Swaps in a minibinder against a TNT domain-containing protein

The target is a TNT domain-containing protein from Actinomycetes.

Target sequence, possibly a single domain: MSDRRRLLAALSGTALAGTLLAGPAYAAPQAQGDDRERIPAAAPQTAGATKAADLRAKLCTGSLDPKNPQLGPAANTLPGPAQKPVGPLLSGYDRTGGLKPDKFLSKYWTGKPNWNYPPNDGFATRGGKLDKNKTTLKAGQKLDRFGHEGGSFLAPAGARYSQRALPPDSLQTIDDKYPCNYHVYTVAKPFTVWQGGIAAWFEQPGGGQQILLDPALVPDAPKPKLSVGWLVDKGYLKRADTLAK

Starting binder sequence: MTVEDYEKLLDELKPEPETKRAFKLFAKALAKLSDEEAKEKFKKLKESGDLYESAYELVKEIQIELARKKQ

The predicted pose of the binder on its target:
């Protein structure tokens, strides 16, 4: 979830999408899970996996393509398939979904320097109805996020990266404390969010669940945007160790 | 300029507590740039409209640019 780029689309799209009622039943928009599941995630990375153990503190760094840094970190810096917590979450992930890089960029990177973000803040539709519901999170629930704490999206912990329909650069490490920009939280006090299914986008199948923070749903929340960092500071979320013990 | 010098300059923007955490990371990134390069990033931050998110995005930008120069 690249909140910086989704934030721009979210302000416009969320207001419109939130007022629509469902029409006739509609099948989930997911169409590509089968194709993506056949693409071996680990095979092109085996040489990089040998070096990855020596580069653990520098996971998800550099550029796959220095001319197109939005394509995310260098392939040889991605964690190996068994390298927790992030490696298993990259199972089945192909960052361009089988498209050549120029085709991927022509489809998703036409509004430079921003991605072409999905409609409806990335929430799926089901039977013509937006799958976006008010949900009160309970103390003890685990959430995670690929993104810095200035953002407004979370997920129930443990979904594969491809199920989140995120662009490739959401994996970029920006703080060594959080390799691959991966964060885990535990809910400490209940609060209300929008939660729903994730539409396919960025050549990824989606199909996971996302949580969108809304300042209107939390007492005294800052406007116009509620961030993960604010929720931590106010005791709604507690940071968890993102490195396996 | 040092990390501490940049932290002092950023504190003049009177950041909220969560923004101060992003600013600590941004100051470390700025200290790795030339003074001219850092000035441009600081200007981008001030013009952004969202200091908190922009500080993190600029850290990402700086780290990518530094990695590119080493390659």
């Amino acid at each position: 979830m690249s909140d910086r780029r989704r934030l721009l689309a979210a302000l416009s799209g969320t207001a419109l999408a939130g007022t629509l009622l469902a029409g006739p039943a509609y099948a989930a928009p997911q169409a590509q899970g089968d194709d993506r599941e056949r693409i071996p995630a680990a095979a092109p990375q085996t040489a990089g996996a040998t070096k990855a153990a020596d580069l653990r503190a520098k996971l998800c760094t550099g550029s796959l393509d220095p001319k197109n840094p939005q394509l995310g970190p260098a392939a040889n810096t991605l964690p190996g398939p068994a390298q927790k917590p992030v490696g298993p979450l990259l199972s089945g992930y192909d960052r361009t979904g089988g498209l050549k890089p120029d085709k991927f960029l022509s489809k998703y990177w036409t509004g430079k320097p921003n991605w072409n973000y999905p409609p409806n803040d990335g929430f799926a539709t089901r039977g013509g109805k937006l799958d976006k519901n008010k949900t009160t999170l309970k103390a003890g629930q685990k959430l995670d996020r690929f993104g810095h704490e200035g953002g407004s999206f979370l997920a129930p912990a443990g979904a594969r990266y491809s199920q989140r329909a995120l662009p490739p650069d959401s994996l970029q490490t920006i703080d060594d404390k959080y390799p691959c920009n991966y964060h885990v939280y535990t809910v400490a006090k209940p609060f209300t969010v929008w939660q729903g299914g994730i539409a396919a986008w960025f050549e990824q199948p989606g199909g996971g669940q996302q949580i969108l923070l809304d300042p209107a749903l939390v007492p005294d929340a800052p406007k116009p945007k509620l961030s993960v960092g604010w929720l931590v500071d106010k005791g709604y979320l507690k940071r968890a160790d993102t490195l396996a013990k | 300029m040092t990390v501490e010098d940049y932290e002092k300059l950023l504190d003049e923007l009177k950041p909220e507590p969560e923004t101060k955490r992003a600013f600590k990371l941004f100051a470390k990134a700025l200290a790795k740039l030339s003074d001219e390069e850092a000035k441009e990033k600081f200007k981008k931050l001030k013009e952004s409209g969202d200091l908190y998110e922009s500080a993190y995005e600029l850290v990402k930008e700086i780290q990518i640019e530094l990695a590119r120069k080493k390659q």

All structures and effects on binding described here are computed, and none has been tested by experiment.

The first design makes the swap Y56L in binder helix 4, and predicted binding is greatly reduced. The tyrosine lies against target H148, G150 and I174, whereas with leucine the binder cannot be placed reliably at all. The likely reading is that a broad ring spans this patch in a way that a shorter, branched side chain cannot. The starting sequence remains the baseline.

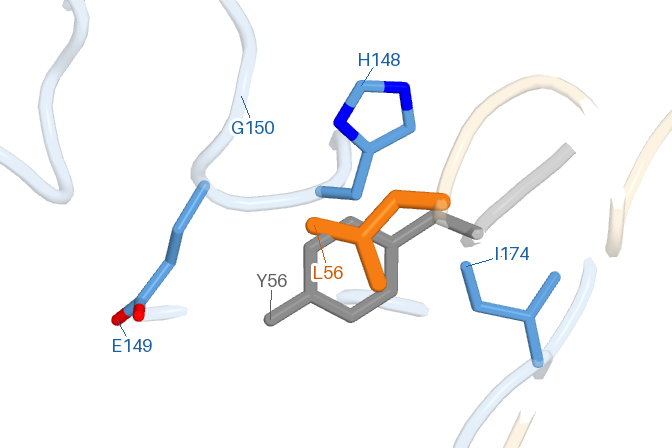
Y56L beside target H148, E149, G150 and I174, with the old side chain gray, the new one orange and target residues blue. Throughout, dashed lines are the polar contacts of just the one model drawn; the discussion ignores those that don't recur across predictions.

Combining L25V in helix 2 with K60E in helix 4 is predicted to be strongly deleterious. Valine keeps the leucine's contact with target D175. Binder K60 rests against target I174 and pairs with D169, while glutamate only grazes the surface, and binder E57 loses its hydrogen bond to target H148. Putting an acid near an aspartate is a plausible cause, though this design does not separate the swaps. Neither is kept.

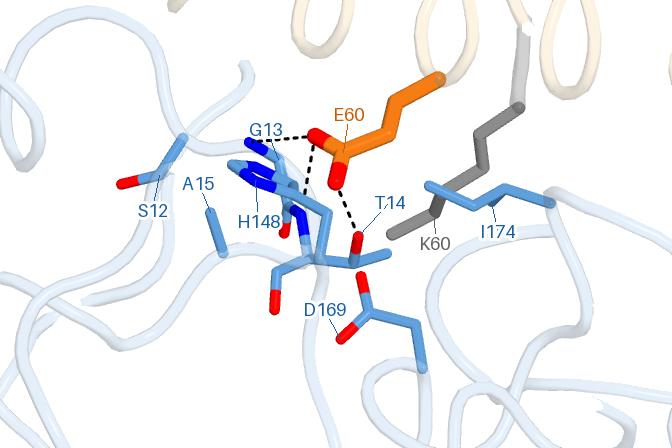
K60E with target H148, D169, I174 and the stretch from S12 to A15.

With E57Y and K60L, both in helix 4, the modelled interface deteriorates. Tyrosine gives up the hydrogen bond to target H148 and finds no lasting partner. Leucine touches target Q172 and I174 but cannot form a salt bridge with D169. The binder moves and picks up contacts around target S227 and G229, apparently too little compensation, so the baseline stands.

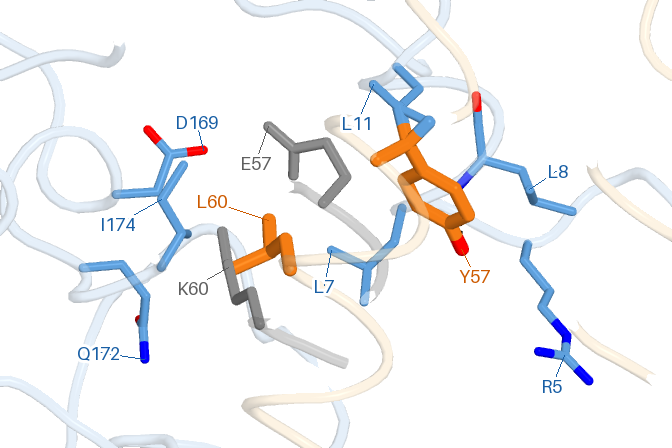
E57Y and K60L, with target residues including L11, D169, Q172 and I174.

The pair A67R and R68V, toward the end of helix 4, improves predicted binding. Alanine has no stable contact, but the longer arginine reaches target G62 as the binder adjusts its position. At binder position 68, arginine skims target P66 and P69, and valine skims only P66. The extra reach at 67 is an attractive explanation, but the gain belongs to the pair, and both swaps enter the baseline.

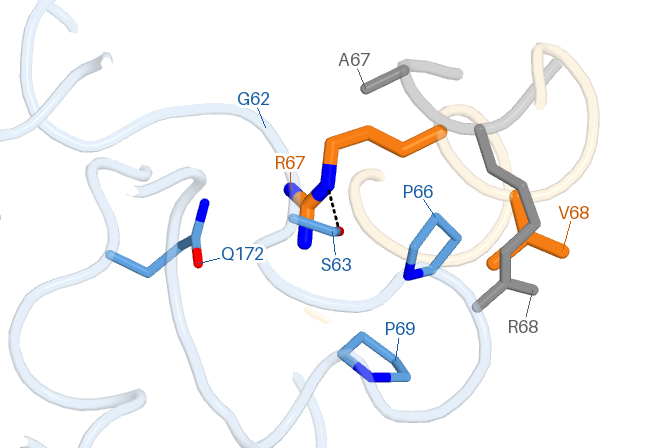
A67R and R68V near target G62, S63, P66, P69 and Q172.

On this new baseline, V59M and R67T in helix 4 make the modelled interface deteriorate sharply. Methionine turns a glancing contact with target I174 into a fuller one, and threonine still meets target G62. The binder sits somewhat differently, but the contacts do not explain so large a loss. The pair is dropped.

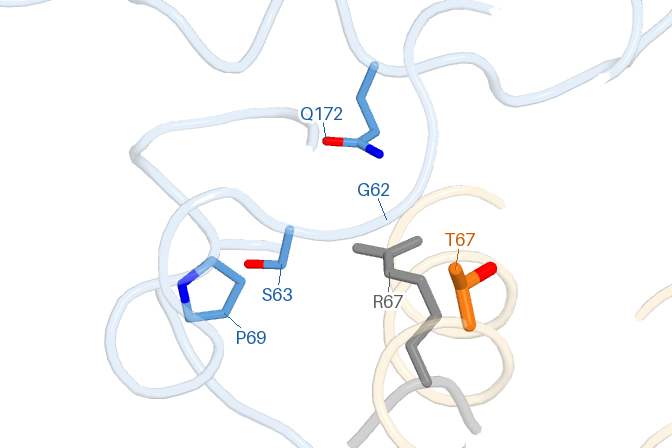
R67T with target G62, S63, P69 and Q172.

The single helix 4 swap E61M greatly reduces predicted binding. Neither side chain holds on to the target, so the effect is probably indirect. As the binder moves, its E53 loses both a salt bridge to target K225 and contact with H148, and its Y52 leaves target S227. New contacts with target L11, G150 and Q172 seem not to make up for this, and E61 stays.

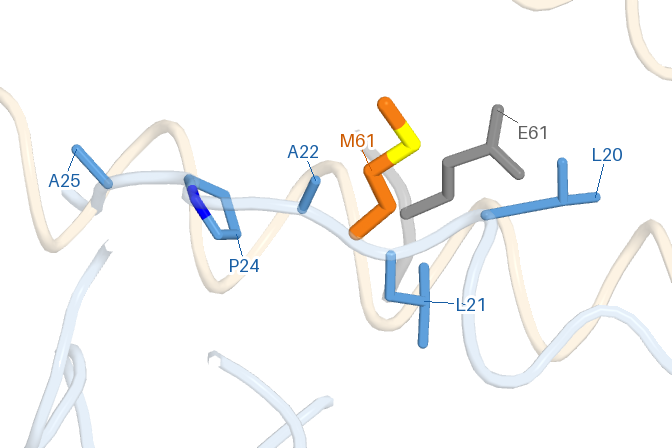
E61M with target L20, L21, A22, P24 and A25.

Next, Y52A and Y56N together in helix 4 are predicted to be highly deleterious. Binder Y52 hydrogen-bonds to the backbone of target E149 and lies against E149, G150 and S227; alanine does none of this. Asparagine at 56 still touches target H148, while binder K60 parts from its salt bridge with target D169. Shortening both side chains probably leaves the target's H148 to G150 loop poorly covered. The baseline keeps its tyrosines.

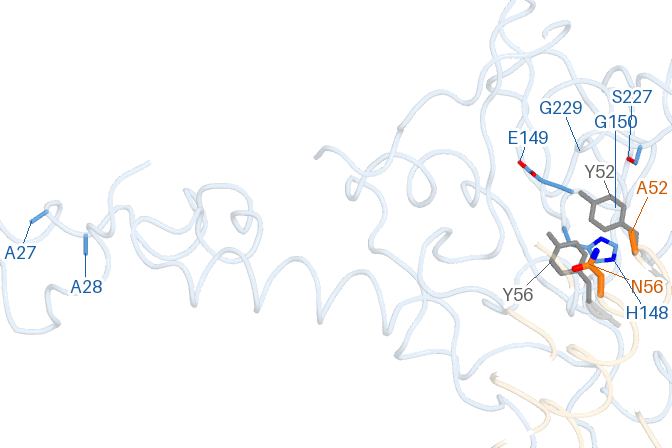
Y52A and Y56N, with target residues including H148, E149, G150, S227 and G229.

When helix 4 takes E61I and Q63I, predicted binding is much reduced. Position 61 still has no consistent partner. Binder Q63 both touches target I174 and hydrogen-bonds to its backbone, and isoleucine, with no polar group, retains only the touch. The binder also adopts a different placement. Either the missing bond or the loss of E61, already costly in E61M, could be responsible, and neither swap is retained.

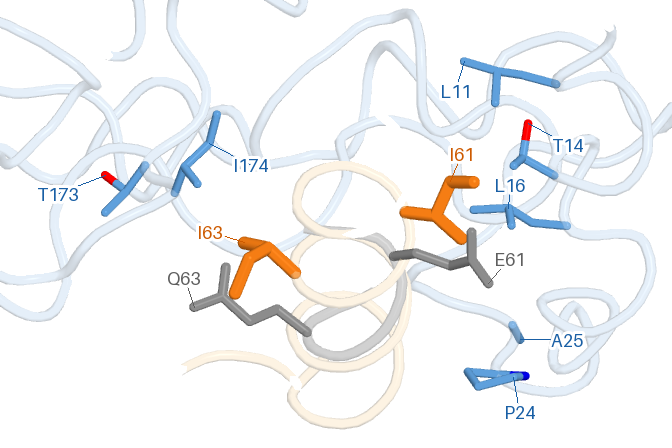
E61I and Q63I, with target residues including L11, L16, T173 and I174.

Q71I, in the binder's C-terminal loop, is predicted to be neutral. The glutamine's contact with target P66 disappears, as does the salt bridge from binder K60 to target D169, which suggests that neither is essential. With nothing gained, the baseline is left as it is.

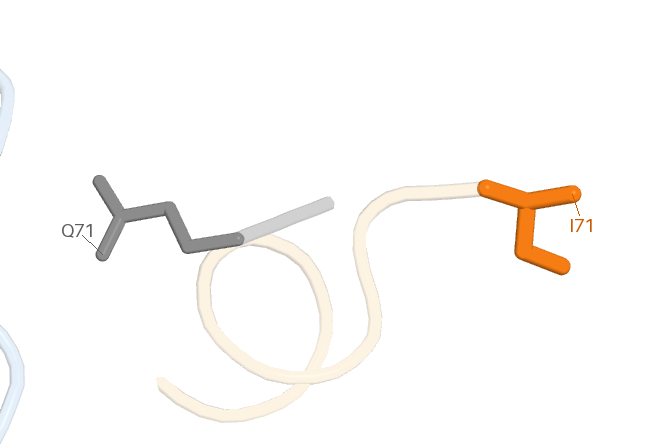
Q71I, with the old binder superimposed on the new placement.

The modelled interface deteriorates severely with the helix 4 swaps A55I and R67K. Position 55 has no settled target contact in either form, and lysine hydrogen-bonds to the backbone of target G62, where arginine made a packing contact. Binder R21 switches its salt bridge from target D233 to D175. A bulkier residue at 55 might disturb the binder's own packing, but the contacts give no clear cause. Both swaps are discarded.

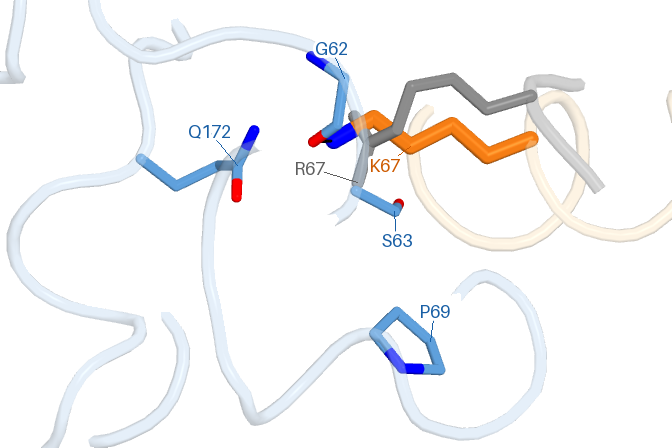
R67K with target G62, S63, P69 and Q172.

A design with E18Y in helix 2 and V68R in helix 4 is predicted to be beneficial. Binder E18 sits close to another acid, target D233, whereas tyrosine lies against G229, W230 and D233 on that target helix. The restored R68 meets target P69. Exchanging charge repulsion for aromatic packing plausibly helps, although the swaps are not tested apart. The gain comes despite broken salt bridges from binder R21 to target D233 and from binder K60 to target D169. This design becomes the baseline.

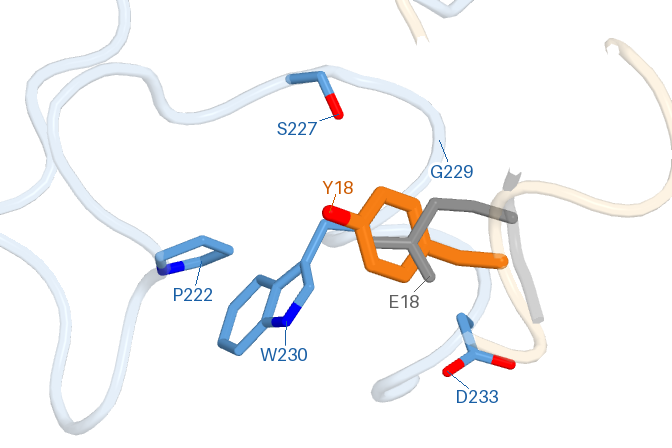
E18Y with target P222, S227, G229, W230 and D233.

Introducing E57G and R68P into helix 4 leaves predicted binding essentially unchanged. The hydrogen bond to target H148 and the arginine's contact with target P69 both go. Meanwhile binder Y56 reaches target I174 and binder K60 regains its pairing with target D169, which may offset the losses. Glycine and proline usually weaken helices, but no net cost appears here. The swaps are not carried forward.

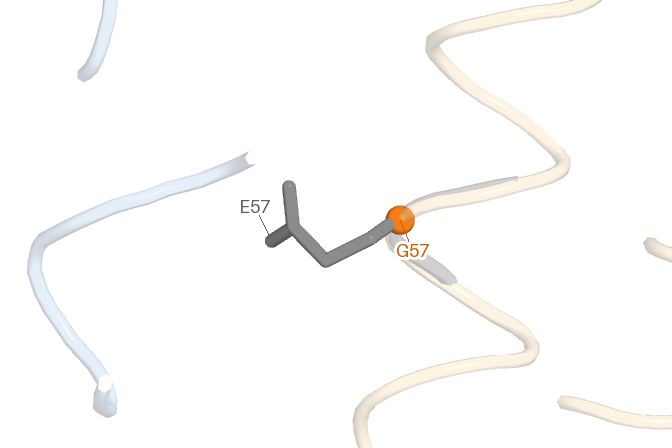
E57G, with the old binder overlaid on the new placement.

With R21Y and L25I in helix 2, predicted binding is heavily reduced. Binder R21 lies near the positive charges of target K177 and R239. Tyrosine instead touches target E149, G150, S227, G229 and W230, and hydrogen-bonds to D233 and the W230 backbone. Isoleucine adds target I174 to the existing D175 contact. These gains come in a different docking arrangement, however, with Y21 on much of the surface that binder Y18 and Y52 occupy in the baseline, so they may displace a better fit. The baseline holds.

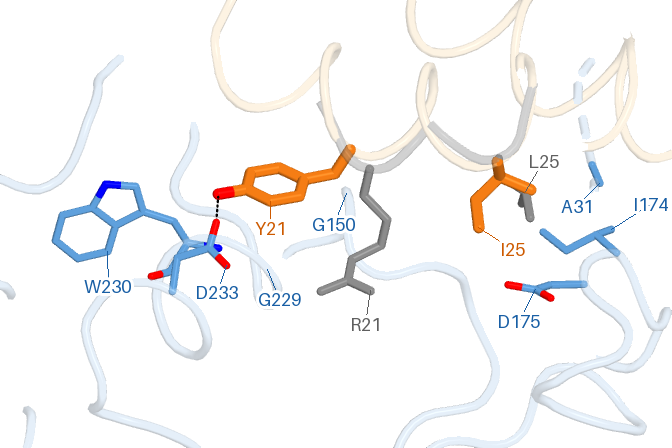
R21Y and L25I, with the old binder overlaid on the new placement and target residues including G150, I174, D175, W230 and D233.

The swap Y52E, alone in helix 4, improves the modelled interface. Tyrosine covers target E149, G150, S227 and G229 and bonds to the E149 backbone; glutamate keeps the G150 contact and hydrogen-bonds to S227. As the binder resettles, its D50 forms a salt bridge with target K225, its E53 leans against that lysine, and its R21 hydrogen-bonds to target Y178. A carboxylate is a good acceptor for a serine hydroxyl, and the slimmer side chain may let these other contacts form. E52 joins the baseline.

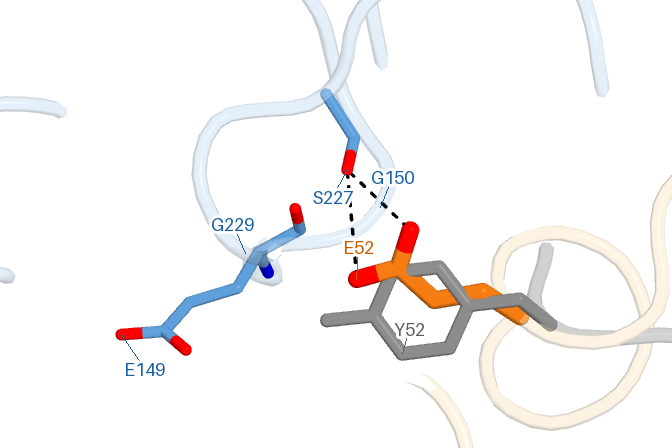
Y52E with target E149, G150, S227 and G229.

Tried by itself, L25V in helix 2 is predicted to be neutral. Valine retains target D175 but no longer reaches I174, which binder V59 now touches. Binder R21 trades its bonds to target E149 and Y178 for a salt bridge with D175. This tolerance points toward K60E as the problem in the earlier pair, although the baseline has changed since. Leucine is retained.

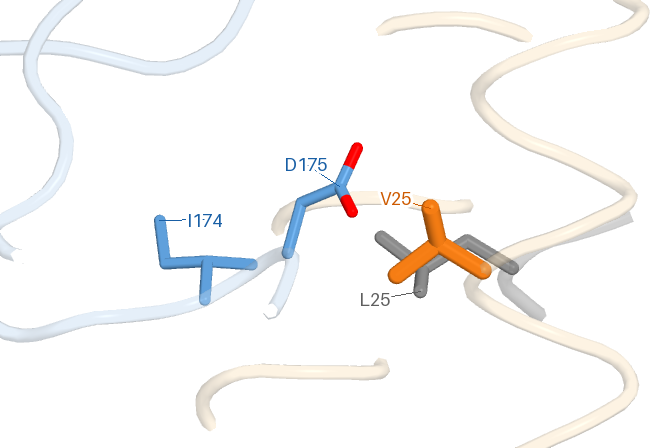
L25V with target I174 and D175.

The best design overall is the baseline reached with Y52E. It differs from the start by E18Y, Y52E and A67R, its interface is modelled with confidence, and its predicted binding is greatly improved.

Final binder sequence: MTVEDYEKLLDELKPEPYTKRAFKLFAKALAKLSDEEAKEKFKKLKESGDLEESAYELVKEIQIELRRKKQ

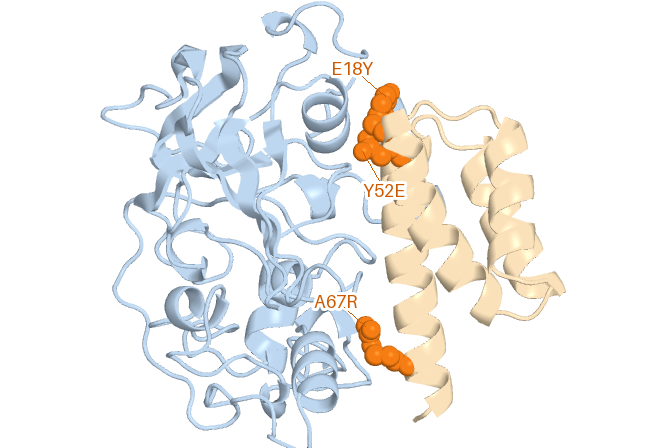
The final complex, with the target pale blue, the binder pale orange and the side chains from E18Y, Y52E and A67R as orange spheres.

The predictions favor a binder whose helix 4 runs along the target's loops. They favor an aromatic ring at binder 56 against target H148 to G150, and glutamate at binder 52 bonding to target S227; single swaps support both choices. Nearby, the binder acids D50 and E53 pair with target K225. Paired swaps give less direct support to tyrosine at binder 18 against target G229, W230 and D233, glutamine at binder 63 bonding to the target I174 backbone, lysine at binder 60 beside that same I174, and arginine at binder 67 reaching target G62 and S63.

The models disfavor leucine at binder 56, shortening 52 and 56 together, and hydrophobic replacements for E61, even though it has no stable target contact. Acids facing target D169 or D233 are probably best avoided too. Binder positions 25, 57, 68 and 71 tolerate some changes, and extra contacts offer no assurance of better predicted binding when they come with a different placement of the binder.